Interviewer: The target is the probable small nuclear ribonucleoprotein Sm D2: MSRMNDETMEDKPDDSNGPLSILMDSVNNNTQVLINVRNNKKLLGRVRAFDRHCNMVLENVKEIWTEVPKTAKGKKKAKPINKDRFISKMFLRGDSVILVLKNPLGAPPQAN

The starting minibinder is: SSEETIKELFRKLARLVRKLREDDADYEEISRQINEVLKELKRQFPDAVVQYLIPPDPNKGRPVPAILIRVTSKEIAEALIQ

Predicted structure:
């Protein structure tokens, strides 16, 4: 008898185009998603688990943001500096999620 | 350019969703603006799939959308990562 996390999709018609299909595709196909988060950072990673509130466990995450150097007085003359760091696994609260984009062709090699 | 246009639409969308999450947000007006951006996004980039999620906030009583979009063009997807 199959069970486990089945509640994440049993509540409804699942026309494969349902709102969470992008997250389910990431779990099933090990593909990356790009997530805009409330703190103006972007997360590029793979979804391992999610729920109907967009709470997520992400893996192999590249966290991306920009900073403006302090000495530049805050004018447009200062060029933003791109920063990133890698996070092997993280939990993301769904209420921090602004946008989720499926990156159809930018997935790295499928090591797992 | 198409790349610049889609970037601007996504930035506007993200800004509107952030405003919608603020305590004093005018939910109806911001939702109207979000829908207009989504219409324009779908018109100019029909390959994008835009989906709304209704967050479960039992104490607030209003939906706050999380928007999930499928992008089928590699060039556009890479531009959005920048």
């Amino acid at each position: 008898m199959s069970r486990m996390n089945d509640e994440t999709m049993e509540d409804k018609p699942d026309d494969s185009n349902g709102p969470l299909s992008i997250l389910m595709d990431s779990v099933n196909n090990n593909t990356q998603v790009l997530i805009n988060v409330r703190n103006n950072k972007k997360l590029l990673g793979r979804v391992r688990a999610f729920d109907r509130h967009c709470n997520m466990v992400l893996e192999n995450v590249k966290e991306i943001w920009t900073e403006v150097p302090k000495t530049a007085k805050g004018k447009k003359k200062a060029k933003p500096i791109n920063k990133d760091r890698f996070i092997s696994k993280m939990f993301l609260r769904g209420d921090s999620v602004i946008l989720v984009l499926k990156n159809p062709l930018g997935a790295p090699p499928q090591a797992n | 350019s198409s790349e610049e246009t889609i970037k601007e639409l996504f930035r506007k969308l993200a800004r509107l969703v952030r405003k919608l999450r603020e305590d004093d947000a005018d939910y109806e007006e911001i939702s109207r603006q979000i829908n207009e951006v989504l219409k324009e996004l779908k018109r100019q980039f029909p390959d994008a799939v835009v989906q709304y999620l209704i967050p479960p906030d039992p104490n607030k009583g209003r939906p706050v959308p999380a928007i999930l979009i499928r992008v089928t063009s590699k060039e556009i997807a890479e531009a959005l990562i920048q």

Designer: All structures here are computed, and every binding outcome is predicted from a modeled interface rather than measured.

Interviewer: The starting design is our reference. Its Leu53, in the first strand, has no assignable contacts, since the binder lacks a reliable pose. Is predicted binding lost with L53V?

Designer: No, it's roughly preserved. The shorter valine finds no consistent partner on the target, and the reference stays.

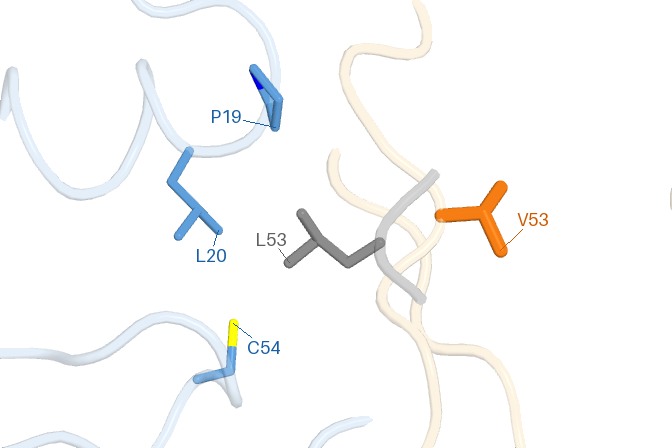
L53V near target Pro19, Leu20 and Cys54, with the old side chain gray, the new one orange and target residues blue. In every panel, a dashed line is a polar contact in that particular model; a bond that most other predictions lack is treated as absent in the text.

Interviewer: Binder Ala14 and Ile81, in the first and third helices, also lack known partners. Would you keep A14V+I81N or drop it?

Designer: Drop it; predicted binding suffers. The pose remains uncertain, so contacts offer no explanation, and neither substitution can be singled out.

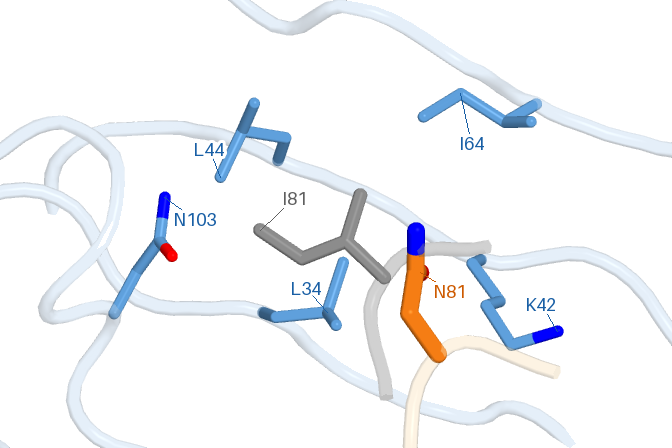
I81N with target Leu34, Lys42 and Ile64.

Interviewer: Binder Gln51 and Ile69 sit in the first and second strands, their contacts unresolved. Any predicted penalty from Q51Y+I69M?

Designer: Essentially none, and no bonus either. The binder still doesn't settle, so the reference stands.

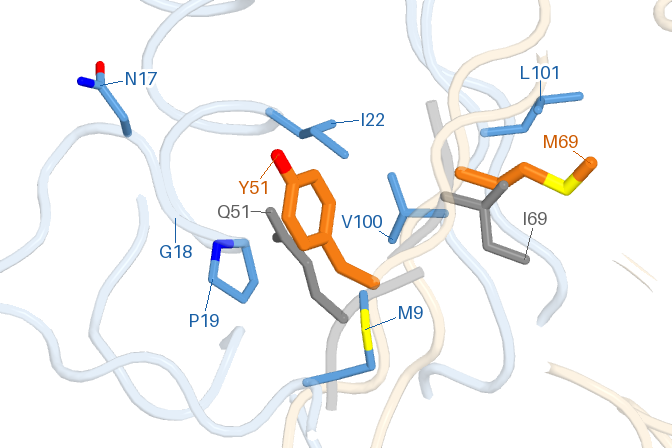
Q51Y and I69M with target Gly18, Pro19, Ile22 and Leu101.

Interviewer: Phe10, in the binder's first helix, has no established contact. Is F10Q predicted to bind less or more avidly?

Designer: Less avidly, so we drop it. Losing a hydrophobic ring might disturb packing, but there is no trustworthy pose to check that against.

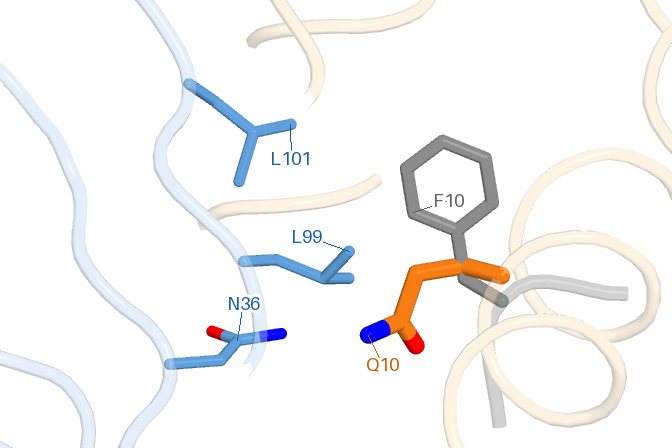
F10Q with target Asn36, Leu99 and Leu101.

Interviewer: Binder Leu53 and third-helix Leu80 have no defined partners. Would L53A+L80I be expected to raise or lower binding?

Designer: Neither, most likely. Both positions stay nonpolar, the placement stays unclear, and we keep the reference.

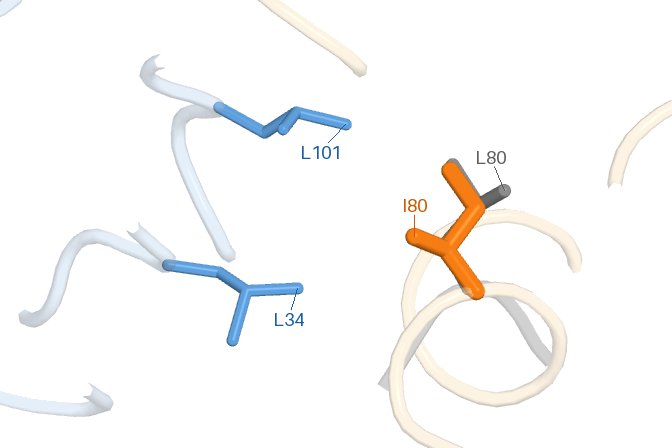
L80I with target Leu34 and Leu101.

Interviewer: Contacts are also unknown for binder Pro56, in a loop, and Arg70, in the second strand. Should P56D+R70G keep, gain or lose binding?

Designer: It's predicted to keep about the same level. The pair shifts the charge without producing a dependable pose, and isn't adopted.

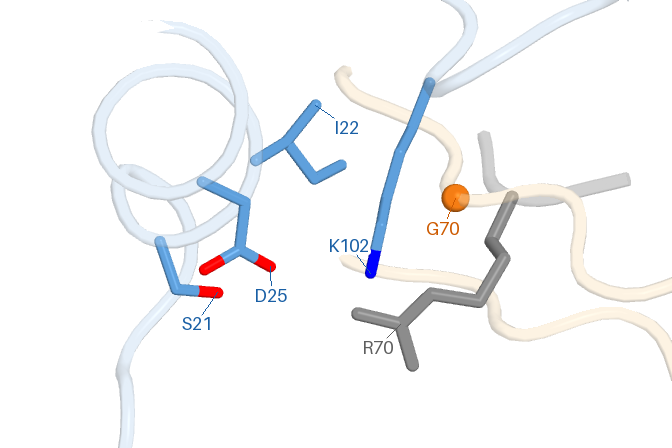
R70G with target Ser21, Ile22, Asp25 and Lys102.

Interviewer: Take that unplaced Arg70 alone. Is predicted binding lost with R70Y?

Designer: No, it's about preserved. An aromatic ring here doesn't settle the binder either, so arginine remains.

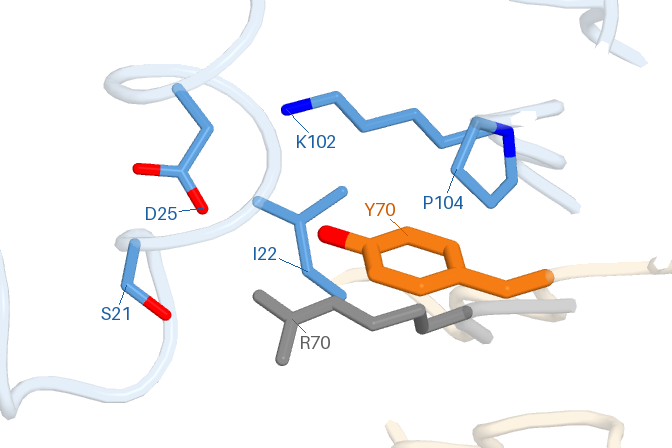
R70Y with target Ile22, Asp25 and Lys102.

Interviewer: Binder Leu53 and loop residue Val64 have no identifiable partners. Would you keep L53Y+V64R or drop it?

Designer: Keep it; predicted binding improves, and it becomes the reference. A defined pose appears. Tyr53 rests against target Pro19, Leu20, Arg52 and Cys54, and hydrogen-bonds to the Arg52 backbone, while Arg64 only grazes target Asp95.

Tyrosine offers a broad ring and a hydroxyl that leucine, valine and alanine lack. That makes it a plausible anchor, though this design can't separate the two substitutions.

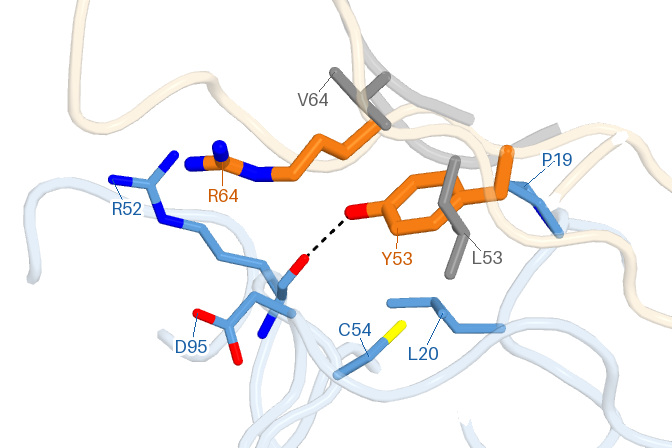
L53Y and V64R with target Pro19, Leu20, Arg52, Cys54 and Asp95.

Interviewer: Binder Gln51 now touches target Pro19 and hydrogen-bonds to the Asn17 backbone. Any predicted penalty from Q51Y?

Designer: None; it's a large bonus, and our new reference. Tyr51 gives up that bond but spreads across target Gly18, Pro19 and Ile22. Binder Leu68 gains target Leu23, while Ala14 loses target Leu99 and Arg70 loses target Ser21 and Ile22.

The ring probably covers this nonpolar patch better than glutamine. It brought no gain alongside I69M, perhaps because that binder had no stable placement to build on.

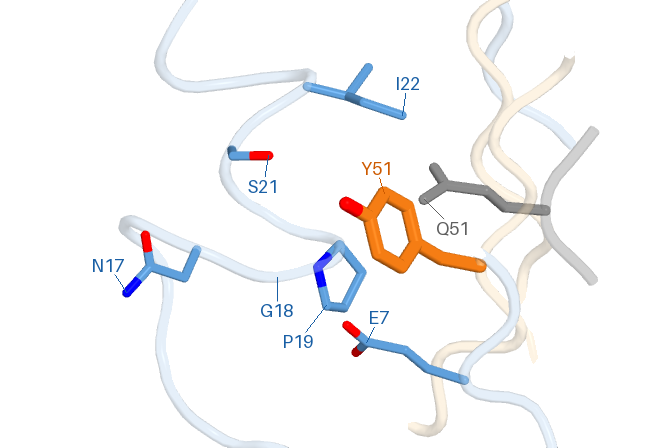
Q51Y with target Asn17, Gly18, Pro19 and Ile22.

Interviewer: Binder Pro56 meets target Arg52 and His53, its backbone hydrogen-bonding to His53, and Leu80 leans on target Leu101. Is P56M+L80D predicted to bind less or more avidly?

Designer: Far less avidly, so it's discarded. The pose becomes unreliable again. Methionine may loosen the loop, and aspartate puts charge where hydrophobic side chains met; either or both could be responsible.

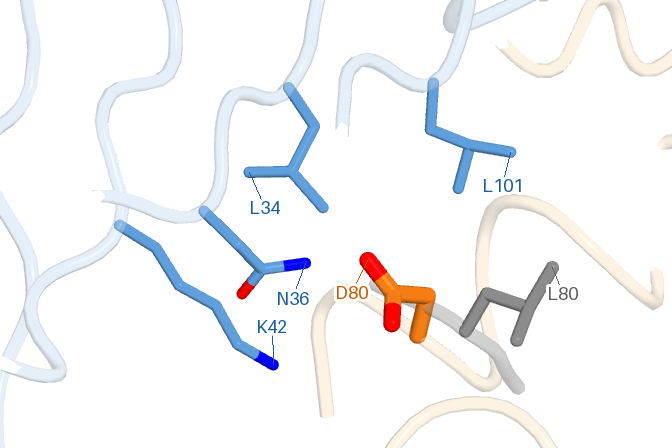
L80D with target Leu34, Lys42 and Leu101.

Interviewer: Binder Ile69 touches target Leu99 and Leu101, and pairs backbone to backbone with Val100 and Lys102. Would I69L be expected to raise or lower binding?

Designer: Neither, most likely, so isoleucine stays. Leucine retains those contacts, although binder Val71 loses target Leu101 and Pro104. Backbone pairing plus a similarly sized hydrophobic side chain seems sufficient here.

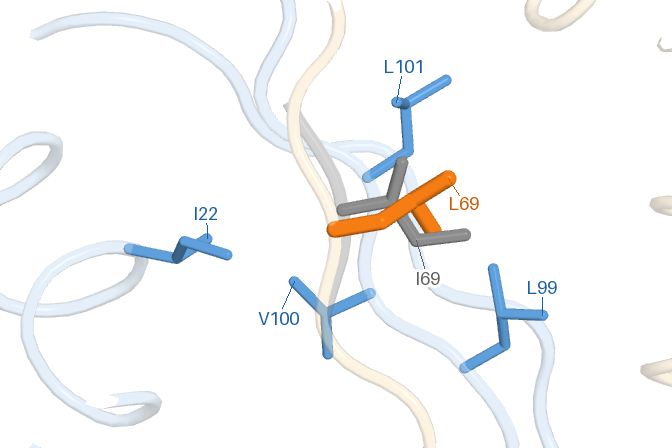
I69L with target Leu99, Val100 and Leu101.

Interviewer: Binder Leu13, in the first helix, just brushes target Leu99, as loop residue Ser73 does target Pro104. Should L13F+S73V keep, gain or lose binding?

Designer: It's predicted to lose a great deal, and we drop it. Phe13 reaches target Ile98, while Val73 has no lasting contact. Binder Val17 and Arg18 lose Ile98, and Arg21 loses its hydrogen bond to the target Val97 backbone.

Arg21 gains target Arg38 and Arg70 regains target Ile22, apparently without compensating. The bulky ring may displace its helix neighbors, but the substitutions aren't tested separately.

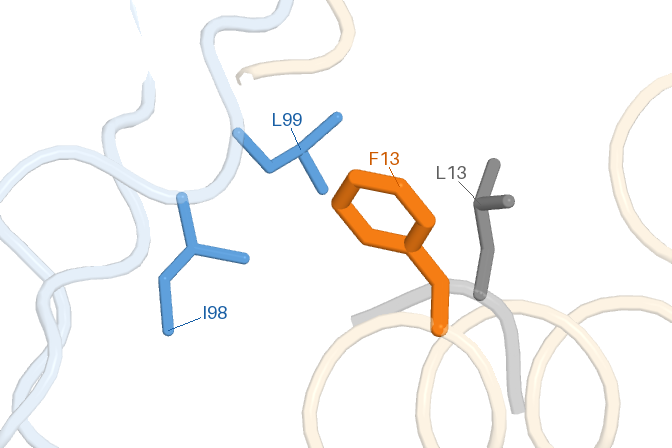
L13F with target Ile98 and Leu99.

Interviewer: Pro55, in a binder loop, lies against target His53. Is predicted binding lost with P55F?

Designer: Yes, it declines sharply, so proline stays. Phe55 instead touches target Leu20 and Cys54, both partners of Tyr53. Binder Arg64 and Val71 gain hydrogen bonds, but Tyr53 loses its bond to target Arg52, Tyr51 loses target Gly18, and Phe10 loses target Leu99. The new ring probably crowds the tyrosines' site, and the loop may miss proline's rigidity.

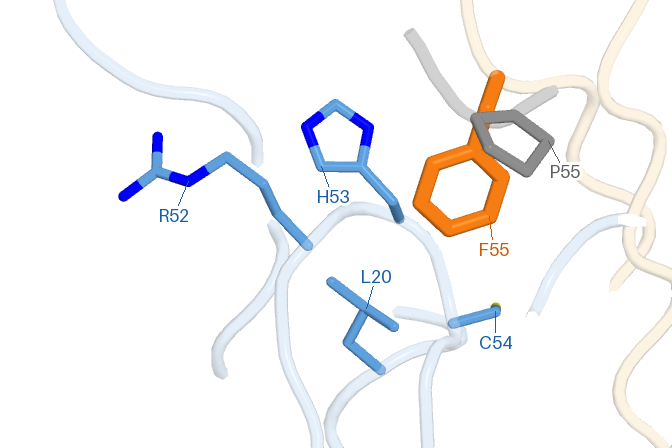
P55F with target Leu20, His53 and Cys54.

Interviewer: Pro46, in another binder loop, makes no persistent target contact. Would you keep P46A or drop it?

Designer: Drop it; predicted binding suffers. Alanine makes no steady contact either, so local interactions don't explain this. Elsewhere, binder Arg21 and Arg70 gain contacts, while Phe10, Val71 and Lys74 lose target Leu99, Pro104 and Leu105, respectively. The proline may help hold the fold in shape.

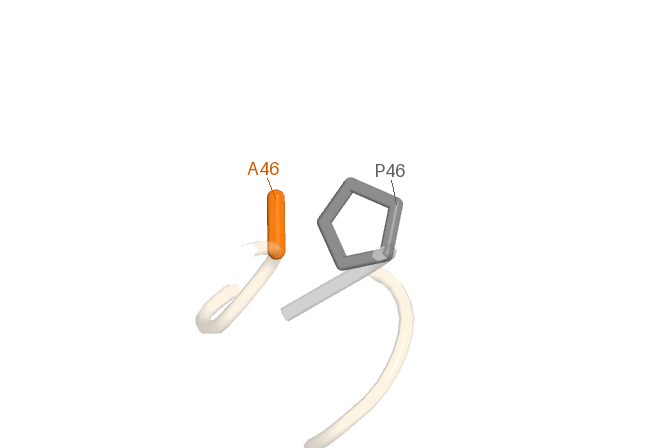
P46A, with no target residue close enough to draw.

Interviewer: Binder Arg70 forms a salt bridge with target Asp25, and also lies against the positively charged target Lys102. Any predicted penalty from R70E?

Designer: None; it's a bonus, and becomes the reference. Glu70 gives up Asp25 and forms a salt bridge with Lys102. Binder Ile81 gains target Pro104 and Leu105, which Val71 and Lys74, respectively, let go.

Turning repulsion into attraction beside the paired strands is the likely benefit. Glycine and tyrosine removed the positive charge without a gain, but they supplied no negative one, and those binders had no settled pose.

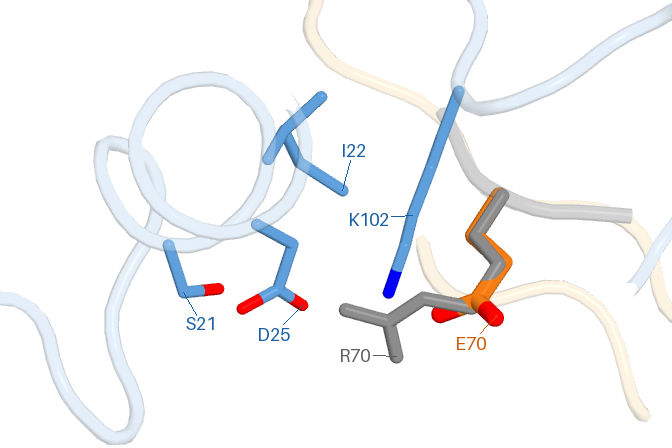
R70E with target Ser21, Ile22, Asp25 and Lys102.

Interviewer: Binder Tyr51 covers target Gly18, Pro19 and Ile22. Is Y51L predicted to bind less or more avidly?

Designer: Far less avidly, so tyrosine stays. Leucine keeps Pro19 and Ile22 but misses Gly18. Binder Phe10 loses target Leu99, Leu68 loses target Ile22, and Arg21 loses a hydrogen bond to target Arg38. Since glutamine also fares much worse in a posed binder, the broad, flat ring seems to matter beyond hydrophobicity alone.

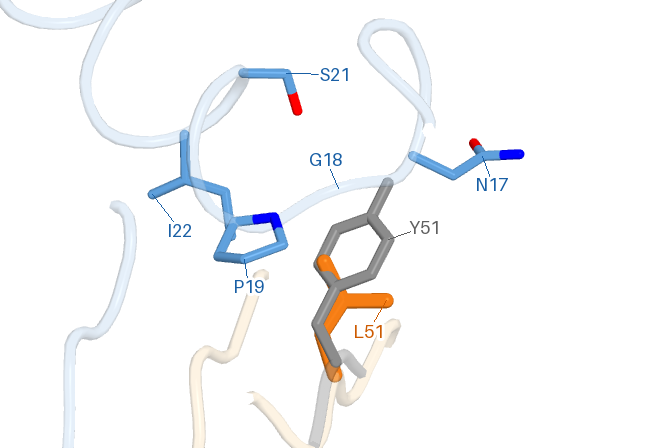
Y51L with target Gly18, Pro19 and Ile22.

Interviewer: Which design comes out best overall?

Designer: The one carrying Q51Y+L53Y+V64R+R70E, which has a confidently modeled interface and is predicted to bind far better than the start: SSEETIKELFRKLARLVRKLREDDADYEEISRQINEVLKELKRQFPDAVVYYYIPPDPNKGRPRPAILIEVTSKEIAEALIQ

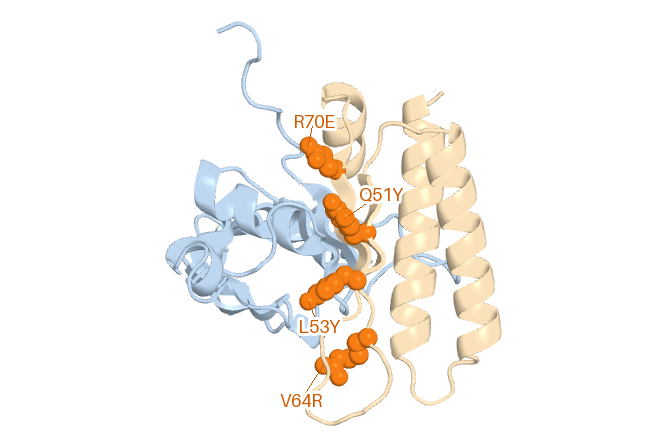
The final complex, with the target pale blue, the binder pale orange and side chains that differ from the start as orange spheres.

Interviewer: What does this target want from a binder?

Designer: The predictions favor a strand whose Ile67 and Ile69 pair with the target backbone at Ile98, Val100 and Lys102, with leucine tolerated at 69. Hydrophobic side chains surround it: binder Phe10 on target Leu99, Val17 on Ile98, Leu68 on Ile22 and Leu23, Leu80 on Leu101, and Ile81 on Pro104 and Leu105. Binder Arg18 and Arg21 add hydrogen bonds around target Arg38 and Val97.

They also favor tyrosines at binder 51 and 53, covering the patch around target Pro19, and glutamate at 70, facing target Lys102. Arg64 touches target Asp95, though its own contribution is unknown.

They disfavor leucine or glutamine at binder 51, glutamine at 10, a bulky ring at 55, and alanine in place of Pro46, even though it lies away from the target. Extra bulk at 13, replacing Pro56, and charge at 80 also warrant caution, although each is seen only alongside another substitution.